A phenylalanine sits amid the charged and polar side chains of a mostly helical patch on antibiotic biosynthesis monooxygenase from Altererythrobacter sp. BO-6. That patch is the target here, and the binder is a nanobody. All structures and outcomes below are computed rather than measured, so real binding may differ.

Target sequence: MLLIVGTVRLPAENMEAARPFMKRMADASRAEEGCVEYTYAEDVFDPGLIHVKELWVDQPALDRHFATQHLADWRQAWPSLSIGERNLRVYEVGEPRPT

Starting nanobody: QVQLVESGGALVQPGGSLRLSCAASGFTISNFIARWYRQAPGKEREWVAGMYVKDGVASYEDSVKGRFTISRDDARNTVYLQMNSLKPEDTAVYYCNVDDDGSYWGQGTQVTVSS

Modelled complex:
Amino acid sequence: MLLIVGTVRLPAENMEAARPFMKRMADASRAEEGCVEYTYAEDVFDPGLIHVKELWVDQPALDRHFATQHLADWRQAWPSLSIGERNLRVYEVGEPRPT
Amino acid sequence: QVQLVESGGALVQPGGSLRLSCAASGFTISNFIARWYRQAPGKEREWVAGMYVKDGVASYEDSVKGRFTISRDDARNTVYLQMNSLKPEDTAVYYCNVDDDGSYWGQGTQVTVSS
């Protein structure tokens, strides 16, 4: 499985404008075959910092995700939202186990 | 410097075929996402197809599925759009887009489908 974690930064004043774009991206991504998890979360102490967490079953599923229209639409919105520094990492992980 | 140049646009009859090219210079496209967009006069630009260049995995807008094929030639650092069974509603300026940390656009190539 592939785990993606990291952060995306935008001006705090743009957060309300960004929410519907992030929701459409997350909803469409969660509907993809092979998407286990897709989440954006606001940092409670750093306005404008968004934590990103994704979990994909395999590399082909992640590669299909890159080719989708909803990813293209989301990335086209980045300049108007002033999406800034992005720090995302991909980890190869085993099967999840309950805690 | 990064540059994308589209070519191959022409006037064709309905049912005809064209192959568009998007040649990249100043970077290697293999680890990026390549996309084709089109814009008809008086309309918004719309997404047509996308491909993860490294493995050629592609996705298409519903109205072009089965008629259009996005592909690449790594040796030429080029992405293609093969357009078959062309219809008048495919008339547009076609744009290539390559995406990494910044978005790169070509200047477009005109496709006209008319009898």
């Amino acid at each position: 499985m592939l785990l993606i974690v990291g952060t995306v930064r935008l001006p705090a004043e743009n957060m309300e404008a960004a929410r519907p774009f992030m929701k459409r991206m997350a909803d469409a991504s969660r509907a993809e075959e092979g998407c286990v998890e897709y989440t954006y979360a606001e940092d409670v102490f750093d306005p404008g910092l968004i934590h990103v967490k994704e979990l994909w079953v395999d590399q082909p599923a992640l590669d299909r995700h890159f080719a989708t229209q909803h990813l293209a639409d989301w990335r086209q919105a980045w300049p108007s939202l002033s999406i800034g520094e992005r720090n995302l990492r991909v980890y190869e992980v085993g099967e999840p186990r309950p805690t | 410097q990064v540059q994308l140049v589209e070519s191959g646009g022409a006037l064709v009859q309905p049912g005809g075929s064209l192959r568009l090219s998007c040649a990249a210079s100043g970077f290697t496209i293999s680890n990026f996402i390549a996309r084709w967009y089109r814009q008809a006069p008086g309309k918004e630009r719309e997404w047509v197809a996308g491909m993860y260049v490294k493995d050629g995995v592609a996705s298409y807008e519903d109205s072009v599925k089965g008629r259009f094929t996005i592909s690449r030639d790594d040796a030429r650092n080029t992405v293609y759009l093969q357009m078959n069974s062309l219809k008048p509603e495919d008339t547009a300026v076609y744009y290539c887009n390559v995406d990494d940390d910044g978005s790169y656009w070509g200047q477009g190539t005109q496709v006209t489908v008319s009898s």

Numbering runs sequentially along each chain, without an antibody scheme. The phenylalanine is F66, and the site stretches from the target's D63 to Q76. Each variant makes one swap in the current lead, initially the starting nanobody.

Is the D99E variant an improvement or a regression?

Result: A predicted regression. In CDR3, the binder's D99 forms a salt bridge with the target's R75. Glutamate keeps the charge but reaches farther, and the variant cannot be placed reliably. The extra length may be awkward in this version of the interface.

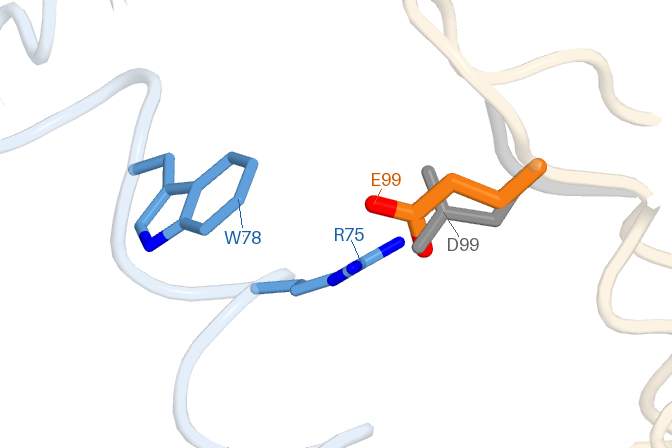
D99E overlaid on the earlier pose near R75 and W78, with the old side chain gray, the new one orange and target residues blue. In every panel, a dashed line is a polar contact in that particular model; the text follows the consensus of the predictions, so the two can differ.

What's the verdict on G50Y?

Result: Unfavourable, with far weaker predicted binding. G50 in CDR2 only grazes the target's A67, and with tyrosine no dependable pose emerges. There is probably no room for a ring where glycine has no side chain.

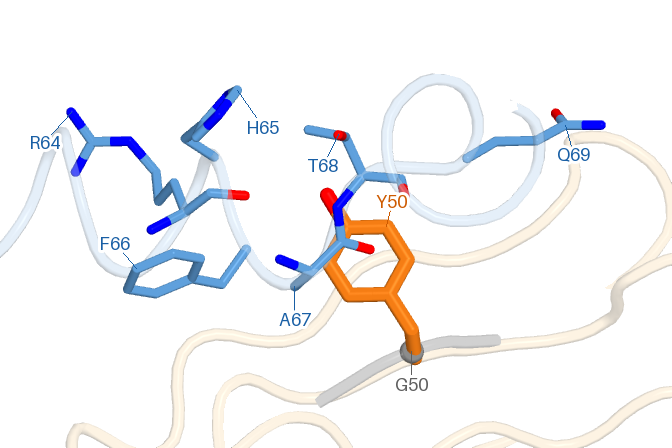
G50Y overlaid on the earlier pose, beside target residues R64 through Q69.

Does the S59T variant retain less affinity than the current lead?

Result: Yes, it is predicted to retain less. S59 in CDR2 rests against the target's A67. Threonine keeps the hydroxyl but adds a methyl branch, which may crowd this spot; its own placement is uncertain.

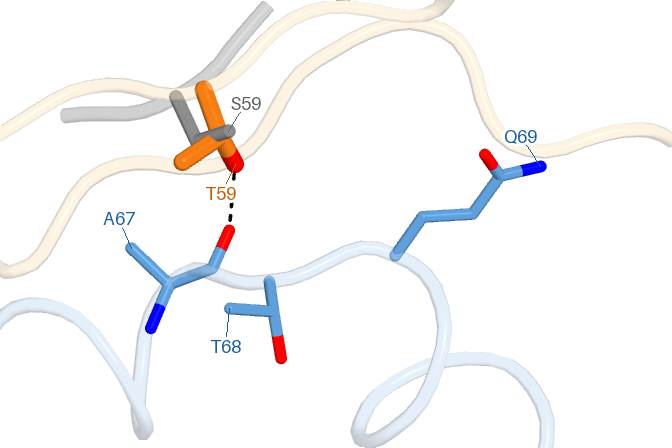
S59T with the target's A67, T68 and Q69.

Would D55E help or hurt the interaction?

Result: Hurt, and badly, in the prediction. D55 in CDR2 lies against the target's D63, acid beside acid. Glutamate leaves the binding mode unresolved, perhaps because it preserves the repulsion while adding bulk.

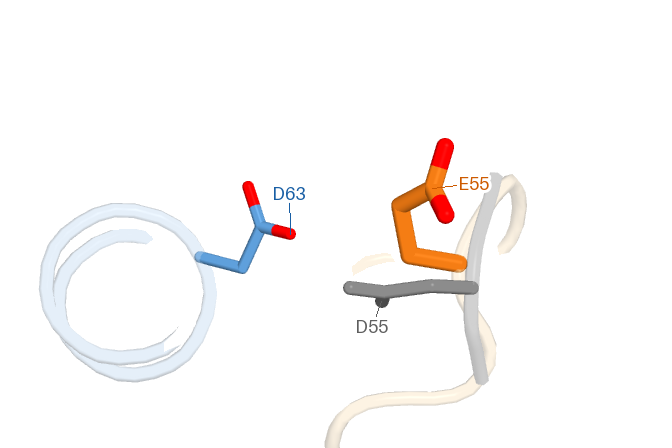
D55E with the target's D63.

Does V57A make the nanobody bind better?

Result: Yes, predicted binding goes up, and this variant becomes the current lead. V57 in CDR2 contacts the target's R64, while alanine meets both R64 and D63. The smaller side chain may let the loop settle more comfortably against the helix. The gain comes despite losing a salt bridge between the binder's D101 and the target's R86.

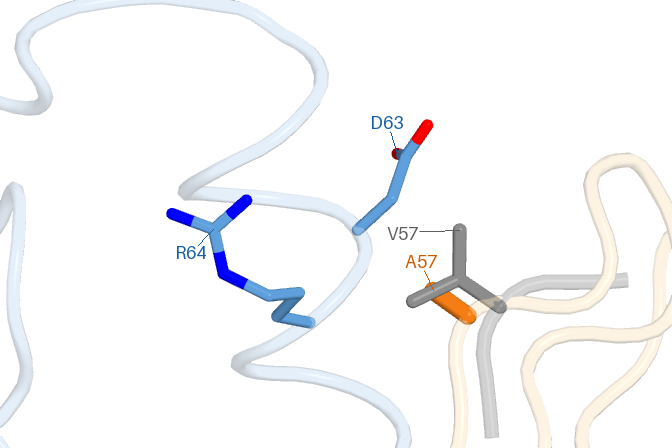
V57A with the target's D63 and R64.

How does D55S change binding?

Result: It boosts predicted binding, and the current lead now carries V57A and D55S. Serine stays against the target's D63 but offers it a hydrogen bond where aspartate presented a like charge. Trading repulsion for a small, neutral donor plausibly explains the gain.

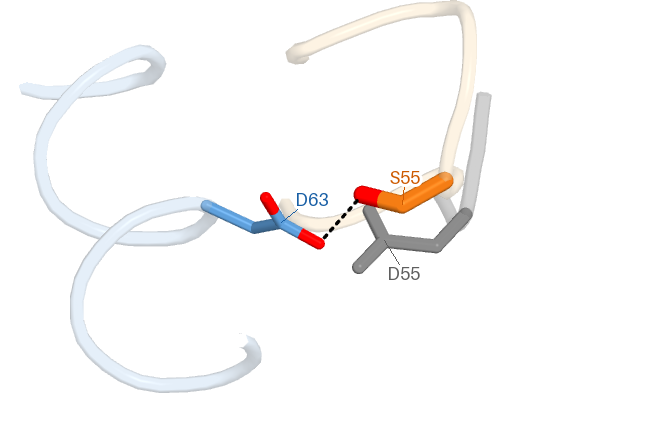
D55S with the target's D63.

On this new lead, is D99E an improvement or a regression?

Result: Neither; it is predicted to perform about on par and is not kept. By now D99 has no lasting contact with the target. Glutamate reaches the target's R75 and forms a salt bridge, to no clear benefit, perhaps because water competes for both charges. The same swap hurt earlier, so its effect depends on the surrounding design.

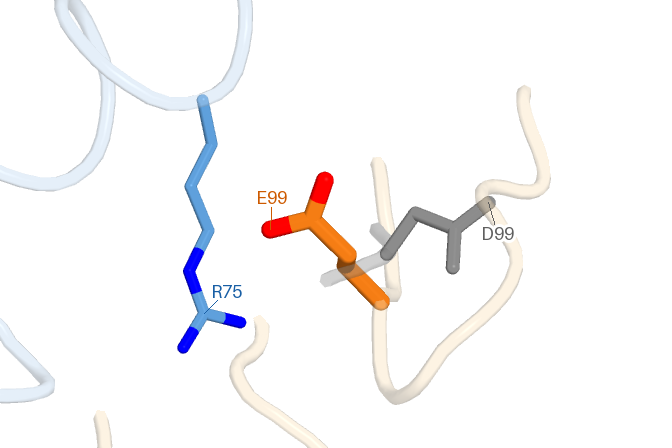
D99E with the target's R75.

What's the verdict on S59P?

Result: Unfavourable, with much weaker binding expected. Serine sits against the target's A67, whereas the proline variant finds no convincing position. Proline removes the hydroxyl and constrains the backbone, and like threonine it may fit this contact poorly.

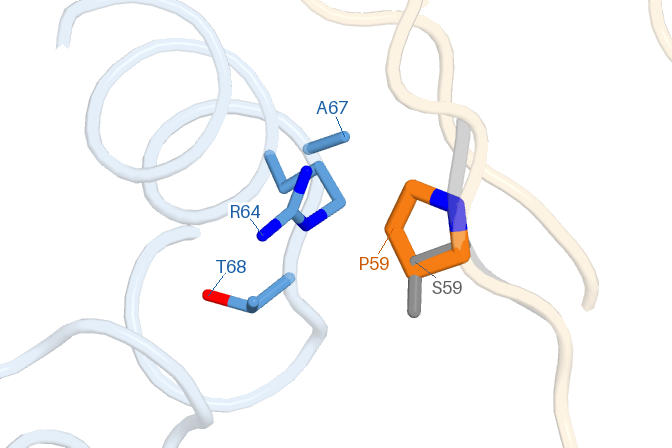
S59P overlaid on the earlier pose, near the target's R64, A67 and T68.

Does the R35K variant retain less affinity?

Result: Yes, less is predicted. R35 in CDR1 leans on the target's A72, which lysine only brushes. A new salt bridge between the binder's D100 and the target's R75 does not make up the difference. Since the charge is unchanged, arginine's reach and broad, flat tip seem to matter.

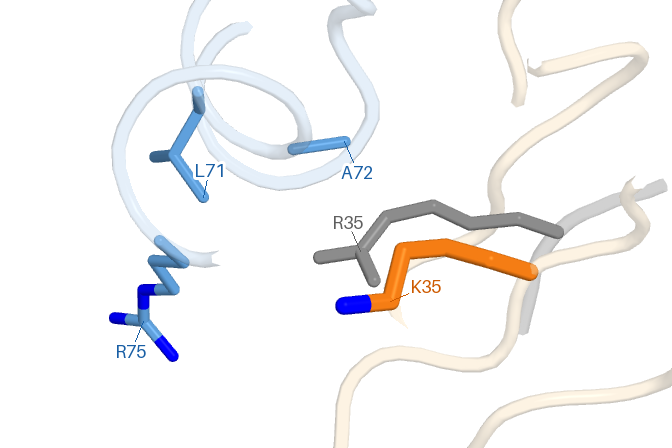
R35K with the target's L71, A72 and R75.

Would A58V help or hurt?

Result: Neither, really, as modelled, so the lead keeps alanine. Both side chains at this CDR2 position make only glancing contact with the target's A67, so the added bulk apparently finds little to grip.

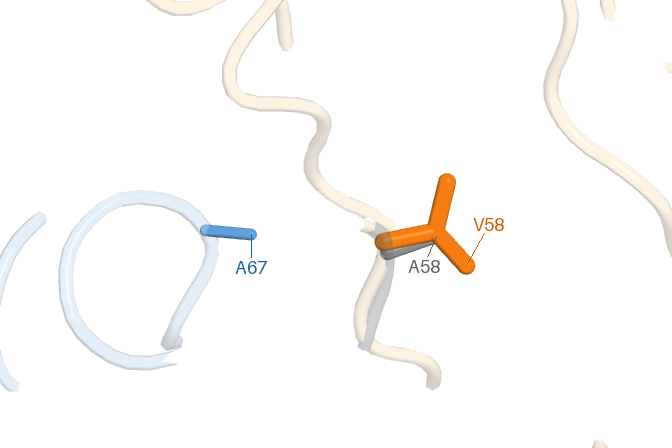
A58V with the target's A67.

Does I33P make the nanobody bind better?

Result: No, it is predicted to bind far worse. I33 in CDR1 makes a hydrophobic contact with the target's F66. With proline the complex is poorly defined, possibly because the rigid ring both loses that fit and disturbs the backbone.

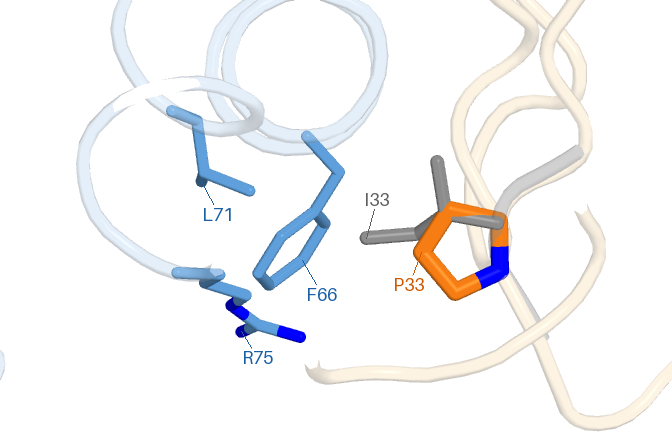
I33P overlaid on the earlier pose, near the target's F66, L71 and R75.

How does D100E change binding?

Result: It leaves predicted binding about as is, and the swap is dropped. Neither acid at this CDR3 position keeps a consistent contact with the target, so the extra length seems to have little to act on.

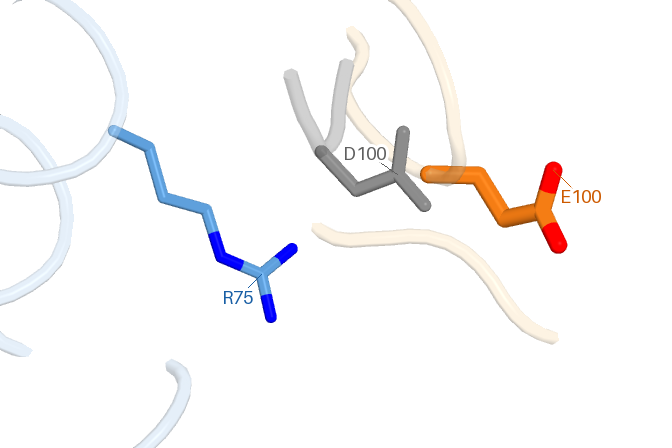
D100E with the target's R75.

Is the R35D variant an improvement or a regression?

Result: A large predicted regression. An acid might seem suited to the target's nearby R75, but this variant has no trustworthy pose. Aspartate is much shorter than arginine and probably gives up the contact with the target's A72, in keeping with the lysine result.

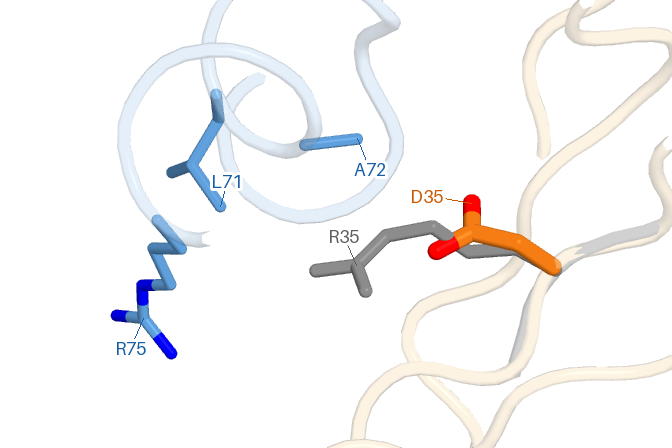
R35D overlaid on the earlier pose, near the target's L71, A72 and R75.

What's the verdict on S55T?

Result: Unfavourable, with weaker modelled binding. Threonine touches the target's D63 and hydrogen-bonds to it just as serine does, so the contacts do not explain the loss. The added methyl may be a poor fit.

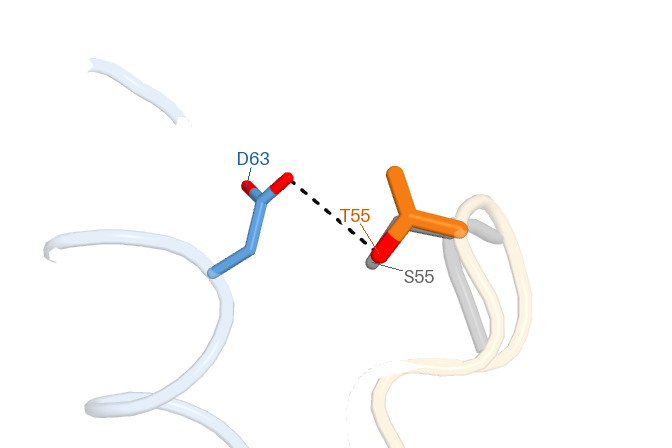
S55T with the target's D63.

Does the I33M variant retain less affinity?

Result: Yes, far less is expected. Methionine is hydrophobic too, yet isoleucine's contact with the target's F66 gives way to an uncertain pose. Together with the proline result, this suggests that isoleucine's branched shape matters as well as its greasiness.

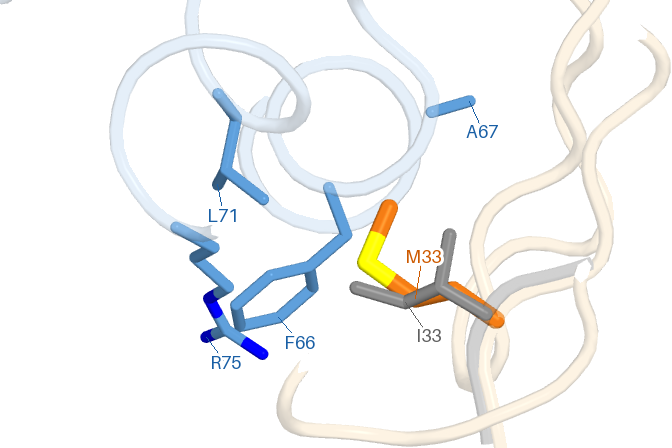
I33M overlaid on the earlier pose, near the target's F66, A67, L71 and R75.

Would Y52S help or hurt?

Result: Hurt, by a wide predicted margin. Y52 in CDR2 spans the target's D63 and F66. Serine keeps a hydroxyl but likely cannot cover that surface, and the variant does not settle convincingly on the target.

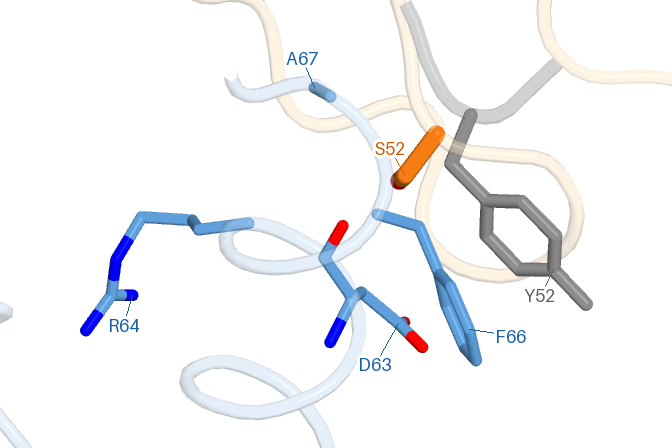
Y52S overlaid on the earlier pose, near the target's D63, R64, F66 and A67.

Does Y52F make the nanobody bind better?

Result: No, predicted binding is far worse. Phenylalanine keeps the ring that meets the target's D63 and F66, yet its placement is doubtful too. The position appears to need both ring and hydroxyl, although the lead shows no hydrogen bond from Y52 to the target that would explain why.

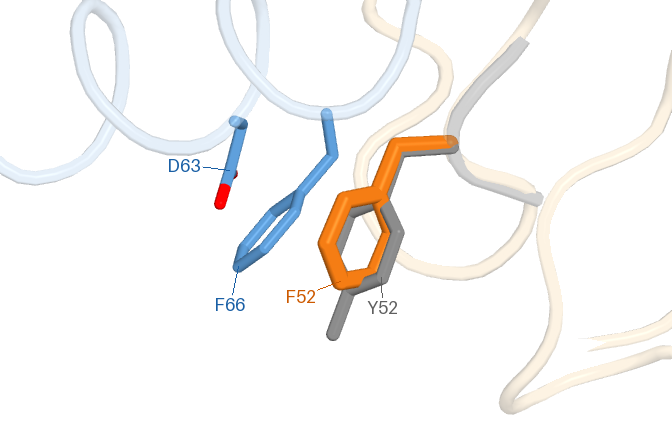
Y52F with the target's D63 and F66.

How does I29S change binding?

Result: It boosts predicted binding, and I29S joins V57A and D55S in the current lead. Neither isoleucine nor serine at this CDR1 position stays in touch with the target, so contacts offer no explanation. An indirect effect on the loop's shape is possible.

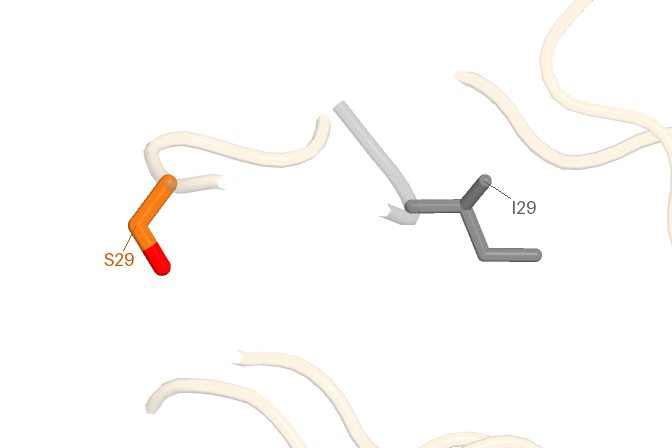
I29S with the old binder overlaid on the new pose, and no target residue close enough to be drawn.

Is the A57V variant an improvement or a regression?

Result: A predicted regression, so alanine stays. The restored valine contacts the target's D63 and R64, just as alanine does. Alanine has now come out ahead in two settings, which suggests that its advantage lies in a compact fit rather than in which residues it touches.

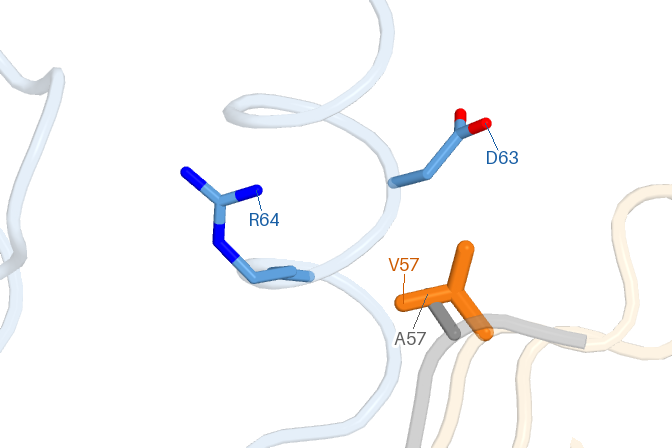
A57V with the target's D63 and R64.

The best design overall carries I29S, D55S and V57A. It is predicted to bind far better than the starting nanobody, with a confidently modelled interface.

Final nanobody: QVQLVESGGALVQPGGSLRLSCAASGFTSSNFIARWYRQAPGKEREWVAGMYVKSGAASYEDSVKGRFTISRDDARNTVYLQMNSLKPEDTAVYYCNVDDDGSYWGQGTQVTVSS

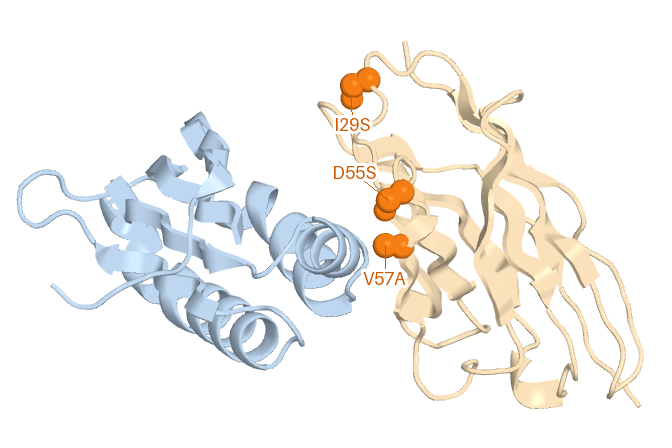
The whole final complex, with the target pale blue, the binder pale orange and the side chains that differ from the start as orange spheres.

So what does this target want from a binder? Around its F66, the predictions favor isoleucine at binder position 33 and tyrosine at 52, where even similar side chains fare far worse. Along its D63, R64 and A67, they favor small residues: serine at 55 to hydrogen-bond with D63, alanine at 57, serine at 59, and glycine rather than tyrosine at 50. Against its A72 they favor arginine at 35, despite the like charge of the target's R75 nearby.

The binder's framework also takes part, with W47 against the target's Q69 and Y37 hydrogen-bonded to the target's Q76, though neither was varied. Serine at binder position 29 is favored without any steady contact, while the swaps tried at 58 and 100 make little difference.

The predictions argue against an acid facing the target's D63, added branching at binder positions 55, 57 and 59, proline at 33 or 59, and a shorter side chain at 35. Extra salt bridges to the target's R75 bring no net gain in these variants, and the final modelled interface relies on close-fitting shapes and hydrogen bonds.